Designing a nanobody against a Brochothrix thermosphacta Pleckstrin homology domain

The target is a bacterial Pleckstrin homology domain-containing protein from Brochothrix thermosphacta.

Target sequence: MSTLKALNDSKSEGLEKILHTINHLSSSNIHIRKHLEVSHRQSFTIYDMLSDAKIGSITANYQADTITIQSQVHSDIRLYTITEPKDYLKLLFYLSDIK

Starting nanobody, numbered sequentially along the chain: QVQLQESGGGLVQAGGSLRLSCAASGTTFSIDAMGWYRQAPGKERELVASIIRNGRTAYADSVKGRFTISRDNAKNTVYLQMNSLKPEDTAVYYCAVRRYSGSVSGDSTLYWGQGTQVTVSS

Predicted complex (target, then binder):
């Protein structure tokens, strides 16, 4: 029981570093913040930096090793399975290109 | 503590121009978004124009083509060039800046200036 929080914390470090990178990109149109953590899932909200409006969400499932990105502006849902560090590059490229 | 100093307001004839400036001081942090809001008596404060650090801008429909927002990142200063002014543009204009934490766990902070009066006479 106590190990579920430790598992989530361990896996969240990699994802959060990618999201911090997006938030620091000078070319970025978006800003990402944590939202809600329930069990093995962590959600994040995607904000348009210009309007500060919610334009999407990111849901990490640390048991399934999946990340779902939903864009409300583009009506787009992307699913990523993260099995090795290079899989985060696809996530980084997608997020850095949101307009 | 961020402080905002607005300047450039005043009284102008319809059809005239004014340039507002707002300098942010008291921070070593980057300012992510900067903008101008206005409030006429008895009305809610409304966004006029905004600009983010990559240069992307937005404008209220009522000012498109007449107002231009720009920023000087080295001076942490935002400008609003207001041309073809109409009496309907009369309001107190407020500078606003937003700093986002780089951390996904951090907060965003919104800072407001004290406002500068713009009055457009017929």
């Amino acid at each position: 029981m106590s190990t579920l929080k430790a598992l989530n914390d361990s896996k969240s470090e990699g994802l959060e570093k990618i999201l911090h990178t997006i938030n620091h990109l000078s070319s970025s149109n978006i800003h990402i913040r944590k939202h809600l953590e329930v069990s093995h899932r962590q959600s994040f909200t995607i904000y348009d930096m210009l309007s500060d409006a919610k334009i999407g969400s990111i849901t990490a499932n640390y048991q399934a090793d999946t990340i779902t990105i939903q864009s409300q502006v583009h009506s787009d849902i992307r699913l990523y399975t993260i099995t090795e560090p290079k899989d985060y590059l696809k996530l980084l490229f997608y997020l850095s290109d949101i307009k | 503590q961020v402080q905002l100093q607005e300047s450039g307001g005043g009284l102008v004839q319809a059809g005239g121009s004014l340039r507002l400036s707002c300098a942010a001081s008291g921070t070593t942090f980057s300012i992510d978004a900067m903008g101008w809001y206005r409030q006429a008596p008895g009305k809610e404060r409304e966004l006029v124009a905004s600009i983010i650090r990559n240069g992307r801008t937005a404008y209220a429909d009522s000012v498109k083509g007449r107002f231009t927002i720009s920023r000087d990142n080295a001076k942490n200063t935002v400008y609003l060039q207001m041309n073809s002014l109409k009496p309907e543009d009369t309001a107190v204009y407020y500078c606003a800046v937003r700093r986002y934490s780089g951390s996904v766990s951090g907060d965003s902070t919104l800072y407001w200036g004290q406002g500068t009066q713009v009055t457009v006479s017929s």

All structures and binding effects here are model predictions, and experiments might show otherwise.

Is the Val104Leu variant predicted to bind the target more tightly than the starting binder? Yes, more tightly, and it becomes the incumbent. In CDR3, valine packs against the target's Glu16, Leu19, Ile32, Lys34 and Phe44, where a helix meets strands. Leucine keeps Glu16, Leu19, Lys34 and the backbone hydrogen bond with Lys34, but leaves Ile32 and Phe44. The larger nonpolar side chain may fit better, though the contacts alone do not explain the gain.

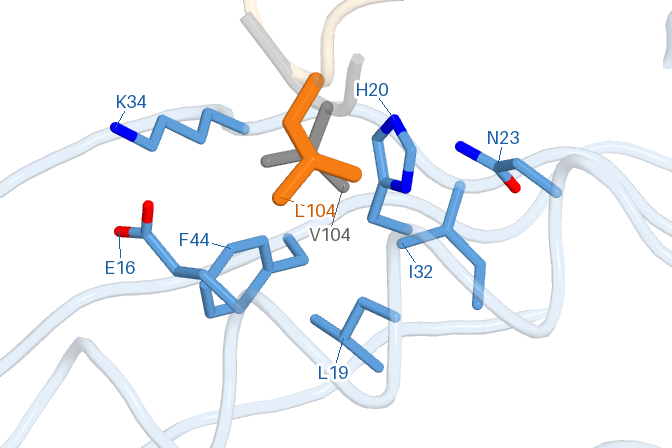
Val104Leu, with the old side chain gray, the new one orange and target residues, including Glu16, Leu19 and Lys34, blue. In every panel, a dashed line is a polar contact in that particular model; the discussion ignores those that don't recur across predictions.

What is the net effect on predicted binding when the incumbent takes on Ile51Met + Gly102Pro + Ser105Arg? A net loss, so this step is discarded. Position 51 in CDR2 contributes little contact either way. Proline packs against the target's helical His20, Asn23 and His24, while Arg105 puts a positive charge beside the target's Lys34. The binder shifts, and its Tyr100 leaves the target's His31 and Met49. Charge repulsion and a stiffer CDR3 are both plausible causes.

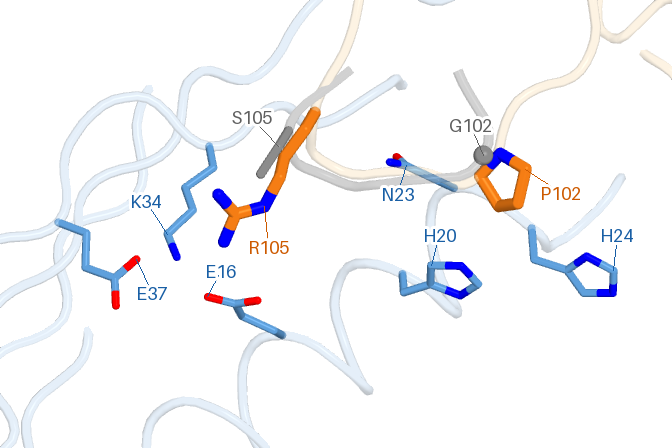
Gly102Pro and Ser105Arg near the target's His20, Asn23, His24 and Lys34.

What does Arg56Ile + Gly102His do to the modelled interaction? It loosens it, and the incumbent stays. Arg56 in CDR2 hydrogen-bonds to the target's Asn29 and forms a salt bridge with its Asp48; isoleucine can do neither and only grazes the surface. His102 settles against the target's His24, and the binder's Asn54 loses hydrogen bonds to the target's Ser28 and Asn29. Either mutation could be responsible.

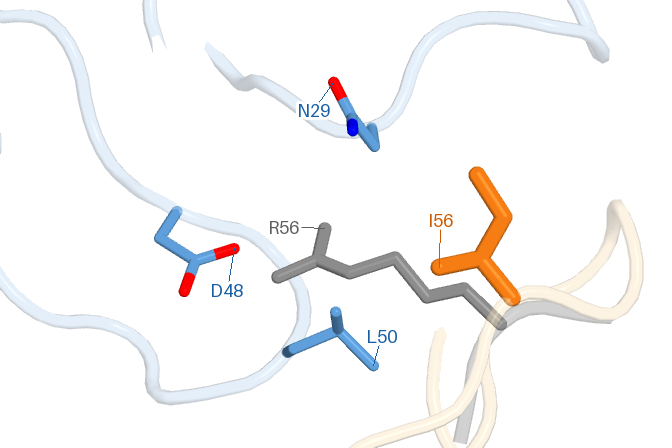
Arg56Ile beside the target's Asn29, Asp48 and Leu50.

Is Asp32Asn + Asn54Gly + Tyr100Phe expected to make the binder less effective? No, more effective, and all three mutations are carried forward. Position 32 in CDR1 sheds its charge and still rests on the target's Met49. Gly54 replaces asparagine's hydrogen bonds to the target's Ser27, Ser28 and Asn29 with a backbone bond to Ser26. Phe100 gives up tyrosine's bond to the target's Asp52, keeps His31 and Met49, and adds Asn23.

The binder also shifts, bringing its Ala33 onto the target's Met49 and Leu50, and its framework Tyr37 onto Leu50. Covering this nonpolar patch may be the benefit, but no single mutation can claim it.

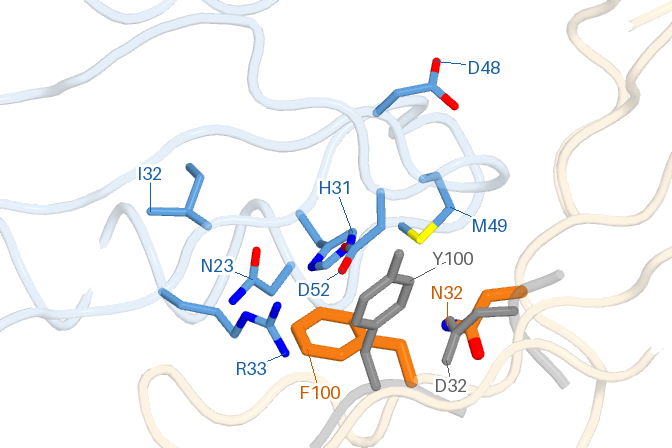
Tyr100Phe and Asp32Asn near the target's Asn23, His31, Met49 and Asp52.

Does Phe100Tyr + Gly102Glu + Leu104Ser weaken or strengthen the predicted grip? It weakens it greatly, and the step is rejected. Tyr100 keeps the target's His31 but loses Asn23 and Met49. Glu102 leans on the target's His24, and its backbone bond moves from Asn23 to His20. Small, polar Ser104 loses leucine's packing and the backbone bond with the target's Lys34, which probably accounts for part of the damage.

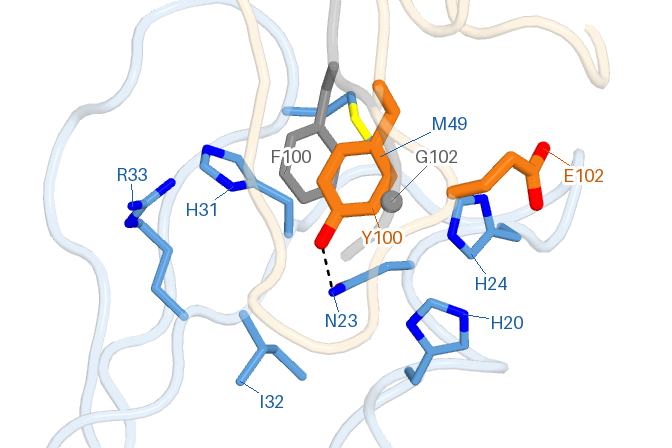
Phe100Tyr and Gly102Glu among the target's His20, Asn23, His24, His31 and Met49.

Is the Ile52Phe + Gly54Ser + Leu104Val variant predicted to bind more tightly than the incumbent? No, binding is weaker, and the incumbent stands. In CDR2, Phe52 trades the target's Ser27 and Ser28 for Met49, while Ser54 adds contacts with its Ser26 and Ser27. The binder's Arg53 and Arg56 lose contacts with that same loop. Val104 keeps the backbone bond with the target's Lys34, but undoes a mutation that helped on its own, so it may share the blame.

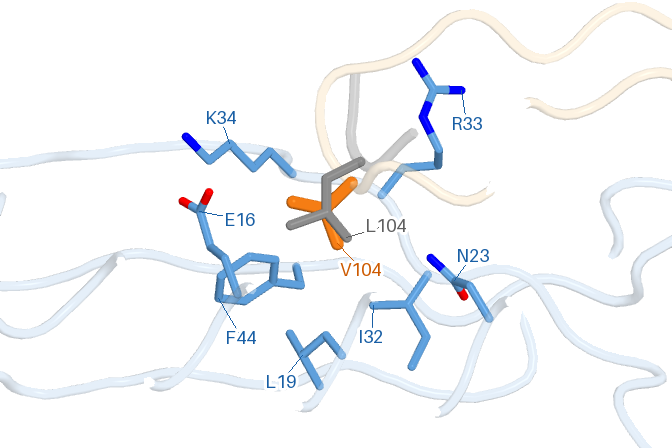
Leu104Val near the target's Glu16, Leu19, Lys34 and Phe44.

What is the net effect of Arg53Thr + Gly106Ser on computed binding? A net loss, so neither is kept. Threonine still packs on the target's Ser26 but lacks arginine's hydrogen bond to the backbone of His24, perhaps because it is too short. Position 106 in CDR3 only brushes the target's Arg33, before and after. A new salt bridge from the binder's Asp107 to that arginine does not rescue the design.

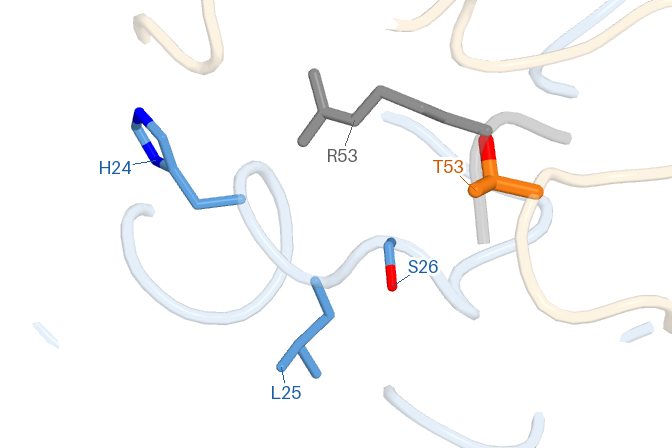
Arg53Thr beside the target's His24, Leu25 and Ser26.

What does Gly54Asn + Leu104Arg do to the predicted interaction? It loosens it sharply, and the incumbent remains. Asn54 keeps the backbone bond with the target's Ser26 and adds some packing. Arg104 loses leucine's packing and the bond with the target's Lys34, and the binder's Ser101 and Gly102 lose their backbone bonds to the target helix. A long, positive side chain seems ill-suited to a partly nonpolar site next to a lysine.

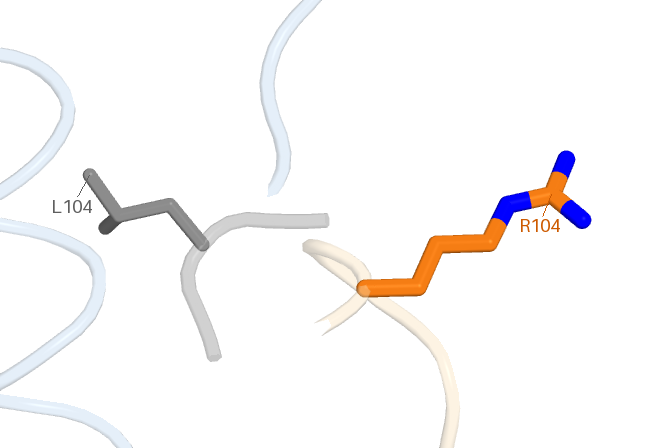
Leu104Arg, with the old binder laid onto the new pose and no target residue near enough to draw.

Is Arg98Lys + Leu104Arg expected to make the binder less effective? Yes, far less effective, and it is set aside. In the incumbent, Arg98 in CDR3 hydrogen-bonds to the backbone of the target's Met49 and Leu50 and packs on Asp52. Lysine keeps the charge but lacks arginine's broad bonding group. The variant has no reliable predicted placement, so its contacts cannot be interpreted, and with Arg104 present the cost of lysine itself is unknown.

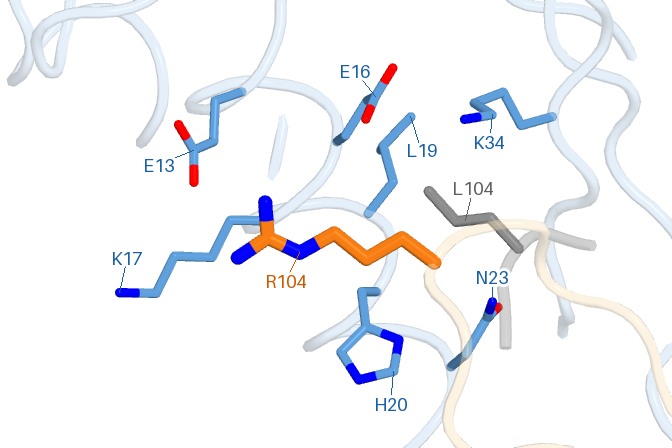
Leu104Arg with the target's Glu16, Leu19, His20 and Lys34.

Does Asn32Tyr + Gly102Glu + Leu110Met weaken or strengthen the modelled grip? It weakens it, and the incumbent is retained. Tyr32 adds hydrogen bonds to the target's His31 and Asp52. Glu102 again moves the backbone bond from the target's Asn23 to His20, and Met110 in CDR3 loses a faint touch on its Leu50. The binder shifts, taking its Ala33 and Tyr37 off the Met49 and Leu50 patch, which may outweigh the new bonds.

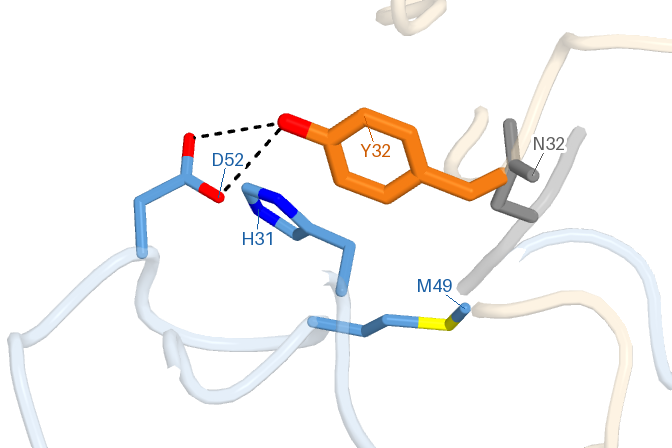
Asn32Tyr beside the target's His31, Met49 and Asp52.

Is the Arg53Ile + Phe100Val variant predicted to bind more tightly than the incumbent? No, it binds more weakly and is dropped. Like threonine, Ile53 keeps the target's Ser26 but loses the bond to His24. Val100 touches the target's His31 and Met49 but no longer Asn23, and the binder's Ser101 loses its bond to the helix. Valine may be too small to span this site as a ring does.

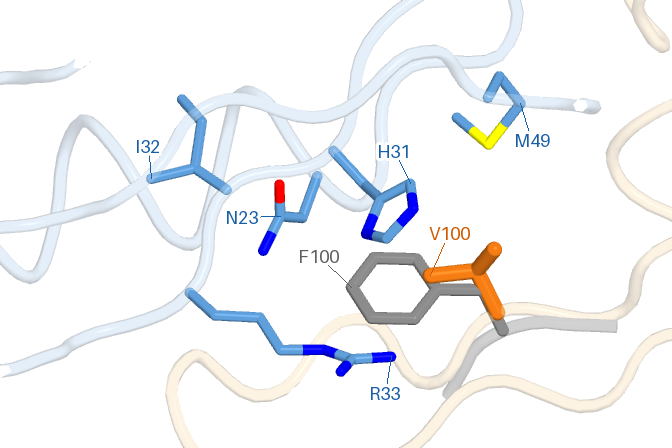
Phe100Val among the target's Asn23, His31 and Met49.

What is the net predicted effect of Ala33Glu + Gly102Ala + Ser108Tyr? A large loss in binding, leaving the incumbent unchanged. Ala33 in CDR1 packs on the target's Met49 and Leu50, whereas glutamate hardly meets them, plausibly because burying a charge there is costly. Ala102 touches the target's His24 but loses the backbone bond to Asn23. Tyr108 in CDR3 makes no lasting contact where serine made light ones, and the whole binder shifts.

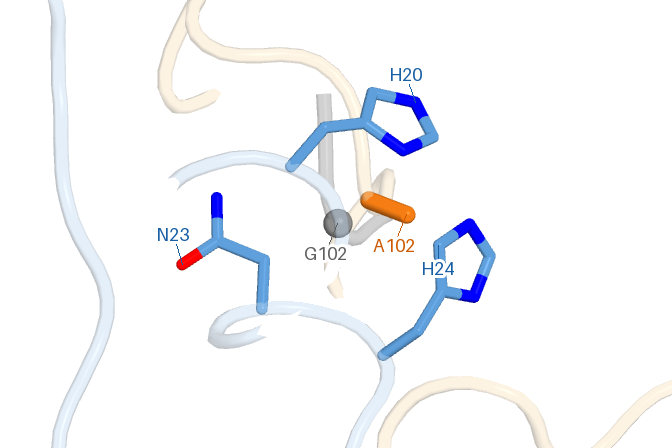
Gly102Ala near the target's His20, Asn23 and His24.

What does Gly102His alone do to the computed interaction? It loosens it greatly, and glycine stays. Histidine packs on and hydrogen-bonds to the target's His24, but the backbone bond moves from Asn23 to His20, and the binder's Ser101 loses its own bond to His24. This isolated mutation suggests that CDR3 lies best against the helix with no side chain here, even when one could add contacts.

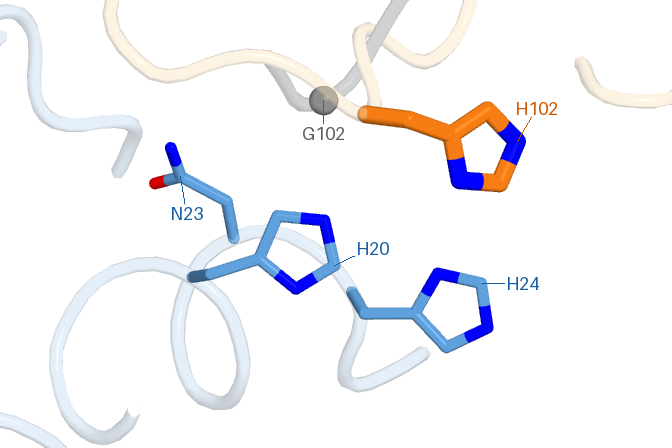
Gly102His against the target's His20, Asn23 and His24.

Is Phe100Tyr + Ser108Ala expected to make the binder less effective? Yes, less effective, so the incumbent continues. Tyrosine forms hydrogen bonds to the target's Asn23 and the backbone of Ile32, but leaves Met49. Position 108 makes only faint contacts with the target's His31 and Arg33 in both forms. Nonpolar packing may matter more at position 100 than extra hydrogen bonds, though the alanine could contribute.

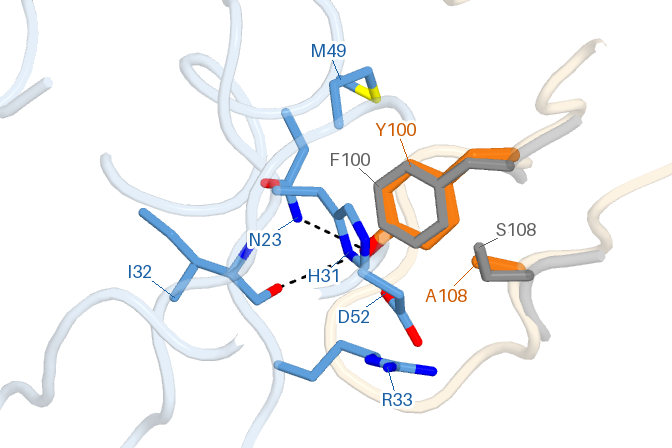
Phe100Tyr and Ser108Ala near the target's Asn23, His31, Ile32, Arg33 and Met49.

Does Ile52His + Gly102Ser + Leu110Phe weaken or strengthen the predicted grip? It weakens it severely, and none is adopted. His52 bonds to the backbone of the target's Ser28 and reaches Leu50 but leaves Asn29. Ser102 keeps the backbone bond to the target's Asn23 and adds helix contacts, while Phe110 has no stable contact. The binder's Ala33 and Tyr37 again leave the Met49 and Leu50 patch, a possible cause of the loss.

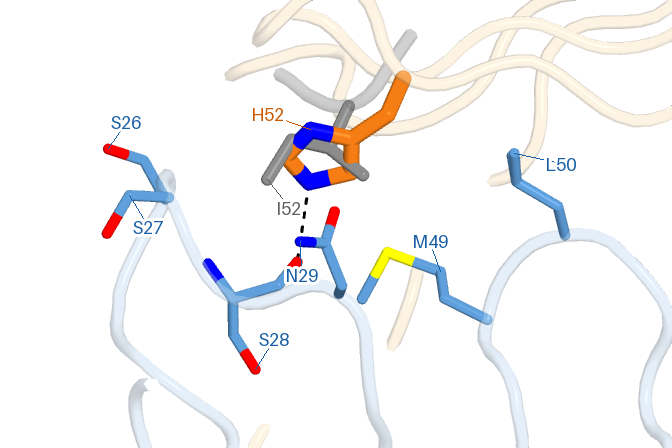
Ile52His near the target's Ser27, Ser28, Asn29 and Leu50.

Is the Phe29Ser + Arg56Gly variant predicted to bind more tightly than the incumbent? Yes, more tightly, and both mutations are kept. Position 29 in CDR1 has no steady contact in either form, and Gly56 gives up arginine's hydrogen bonds to the target's Ser27 and Asn29. The gains appear in CDR3: Arg98 reaches the target's His31 and the backbone of Ser51, and Gly106 bonds to its Arg33. The effect seems indirect and cannot be assigned to either mutation.

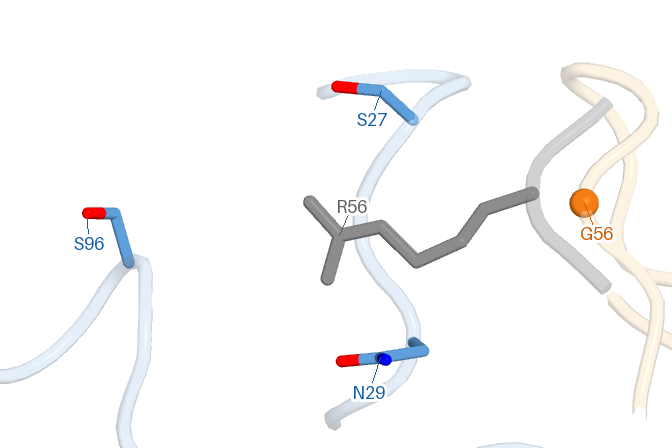
Arg56Gly near the target's Ser27 and Asn29.

This design is the best overall and is predicted to bind far better than the start, with a confidently modelled interface. It carries Phe29Ser + Asp32Asn + Asn54Gly + Arg56Gly + Tyr100Phe + Val104Leu.

Final sequence: QVQLQESGGGLVQAGGSLRLSCAASGTTSSINAMGWYRQAPGKERELVASIIRGGGTAYADSVKGRFTISRDNAKNTVYLQMNSLKPEDTAVYYCAVRRFSGSLSGDSTLYWGQGTQVTVSS

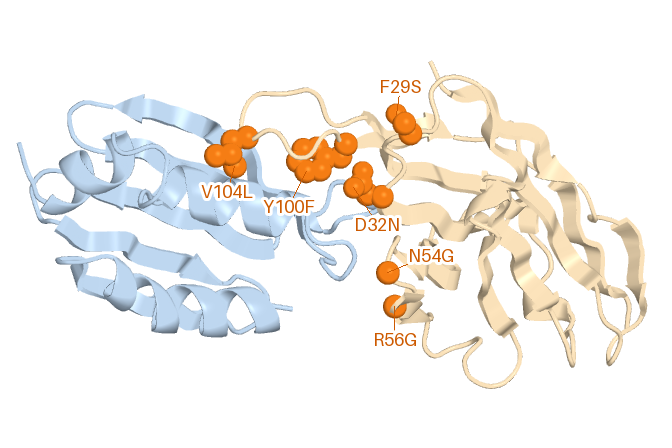
The final complex, with the target pale blue, the binder pale orange and side chains that differ from the start as orange spheres.

For this target, the predictions favor a binder led by CDR3. Position 104 suits a nonpolar side chain, leucine over valine, packed against the target's Glu16, Leu19 and Ile32 with its backbone bonded to Lys34. Position 102 suits glycine, bonding to the target's Asn23. These two preferences rest on single mutations. Less directly, the predictions favor Phe100 spanning the target's Asn23, His31 and Met49, and Arg98 bonding to the backbone of its Met49 to Ser51 and pairing with Asp52.

Outside CDR3, they favor covering the target's Met49 and Leu50 with uncharged Asn32, Ala33 and Tyr37. Against the target's loop from Ser26 to Asn29, they favor Ile52, Arg53 and Gly54, with no side chain needed at 56.

The predictions disfavor any tested side chain at binder position 102 and, on evidence from combined mutations, serine or arginine at 104, tyrosine or valine at 100, glutamate at 33 and arginine at 105. Added hydrogen bonds generally do not pay when they come with lost nonpolar packing or a displaced CDR3 backbone.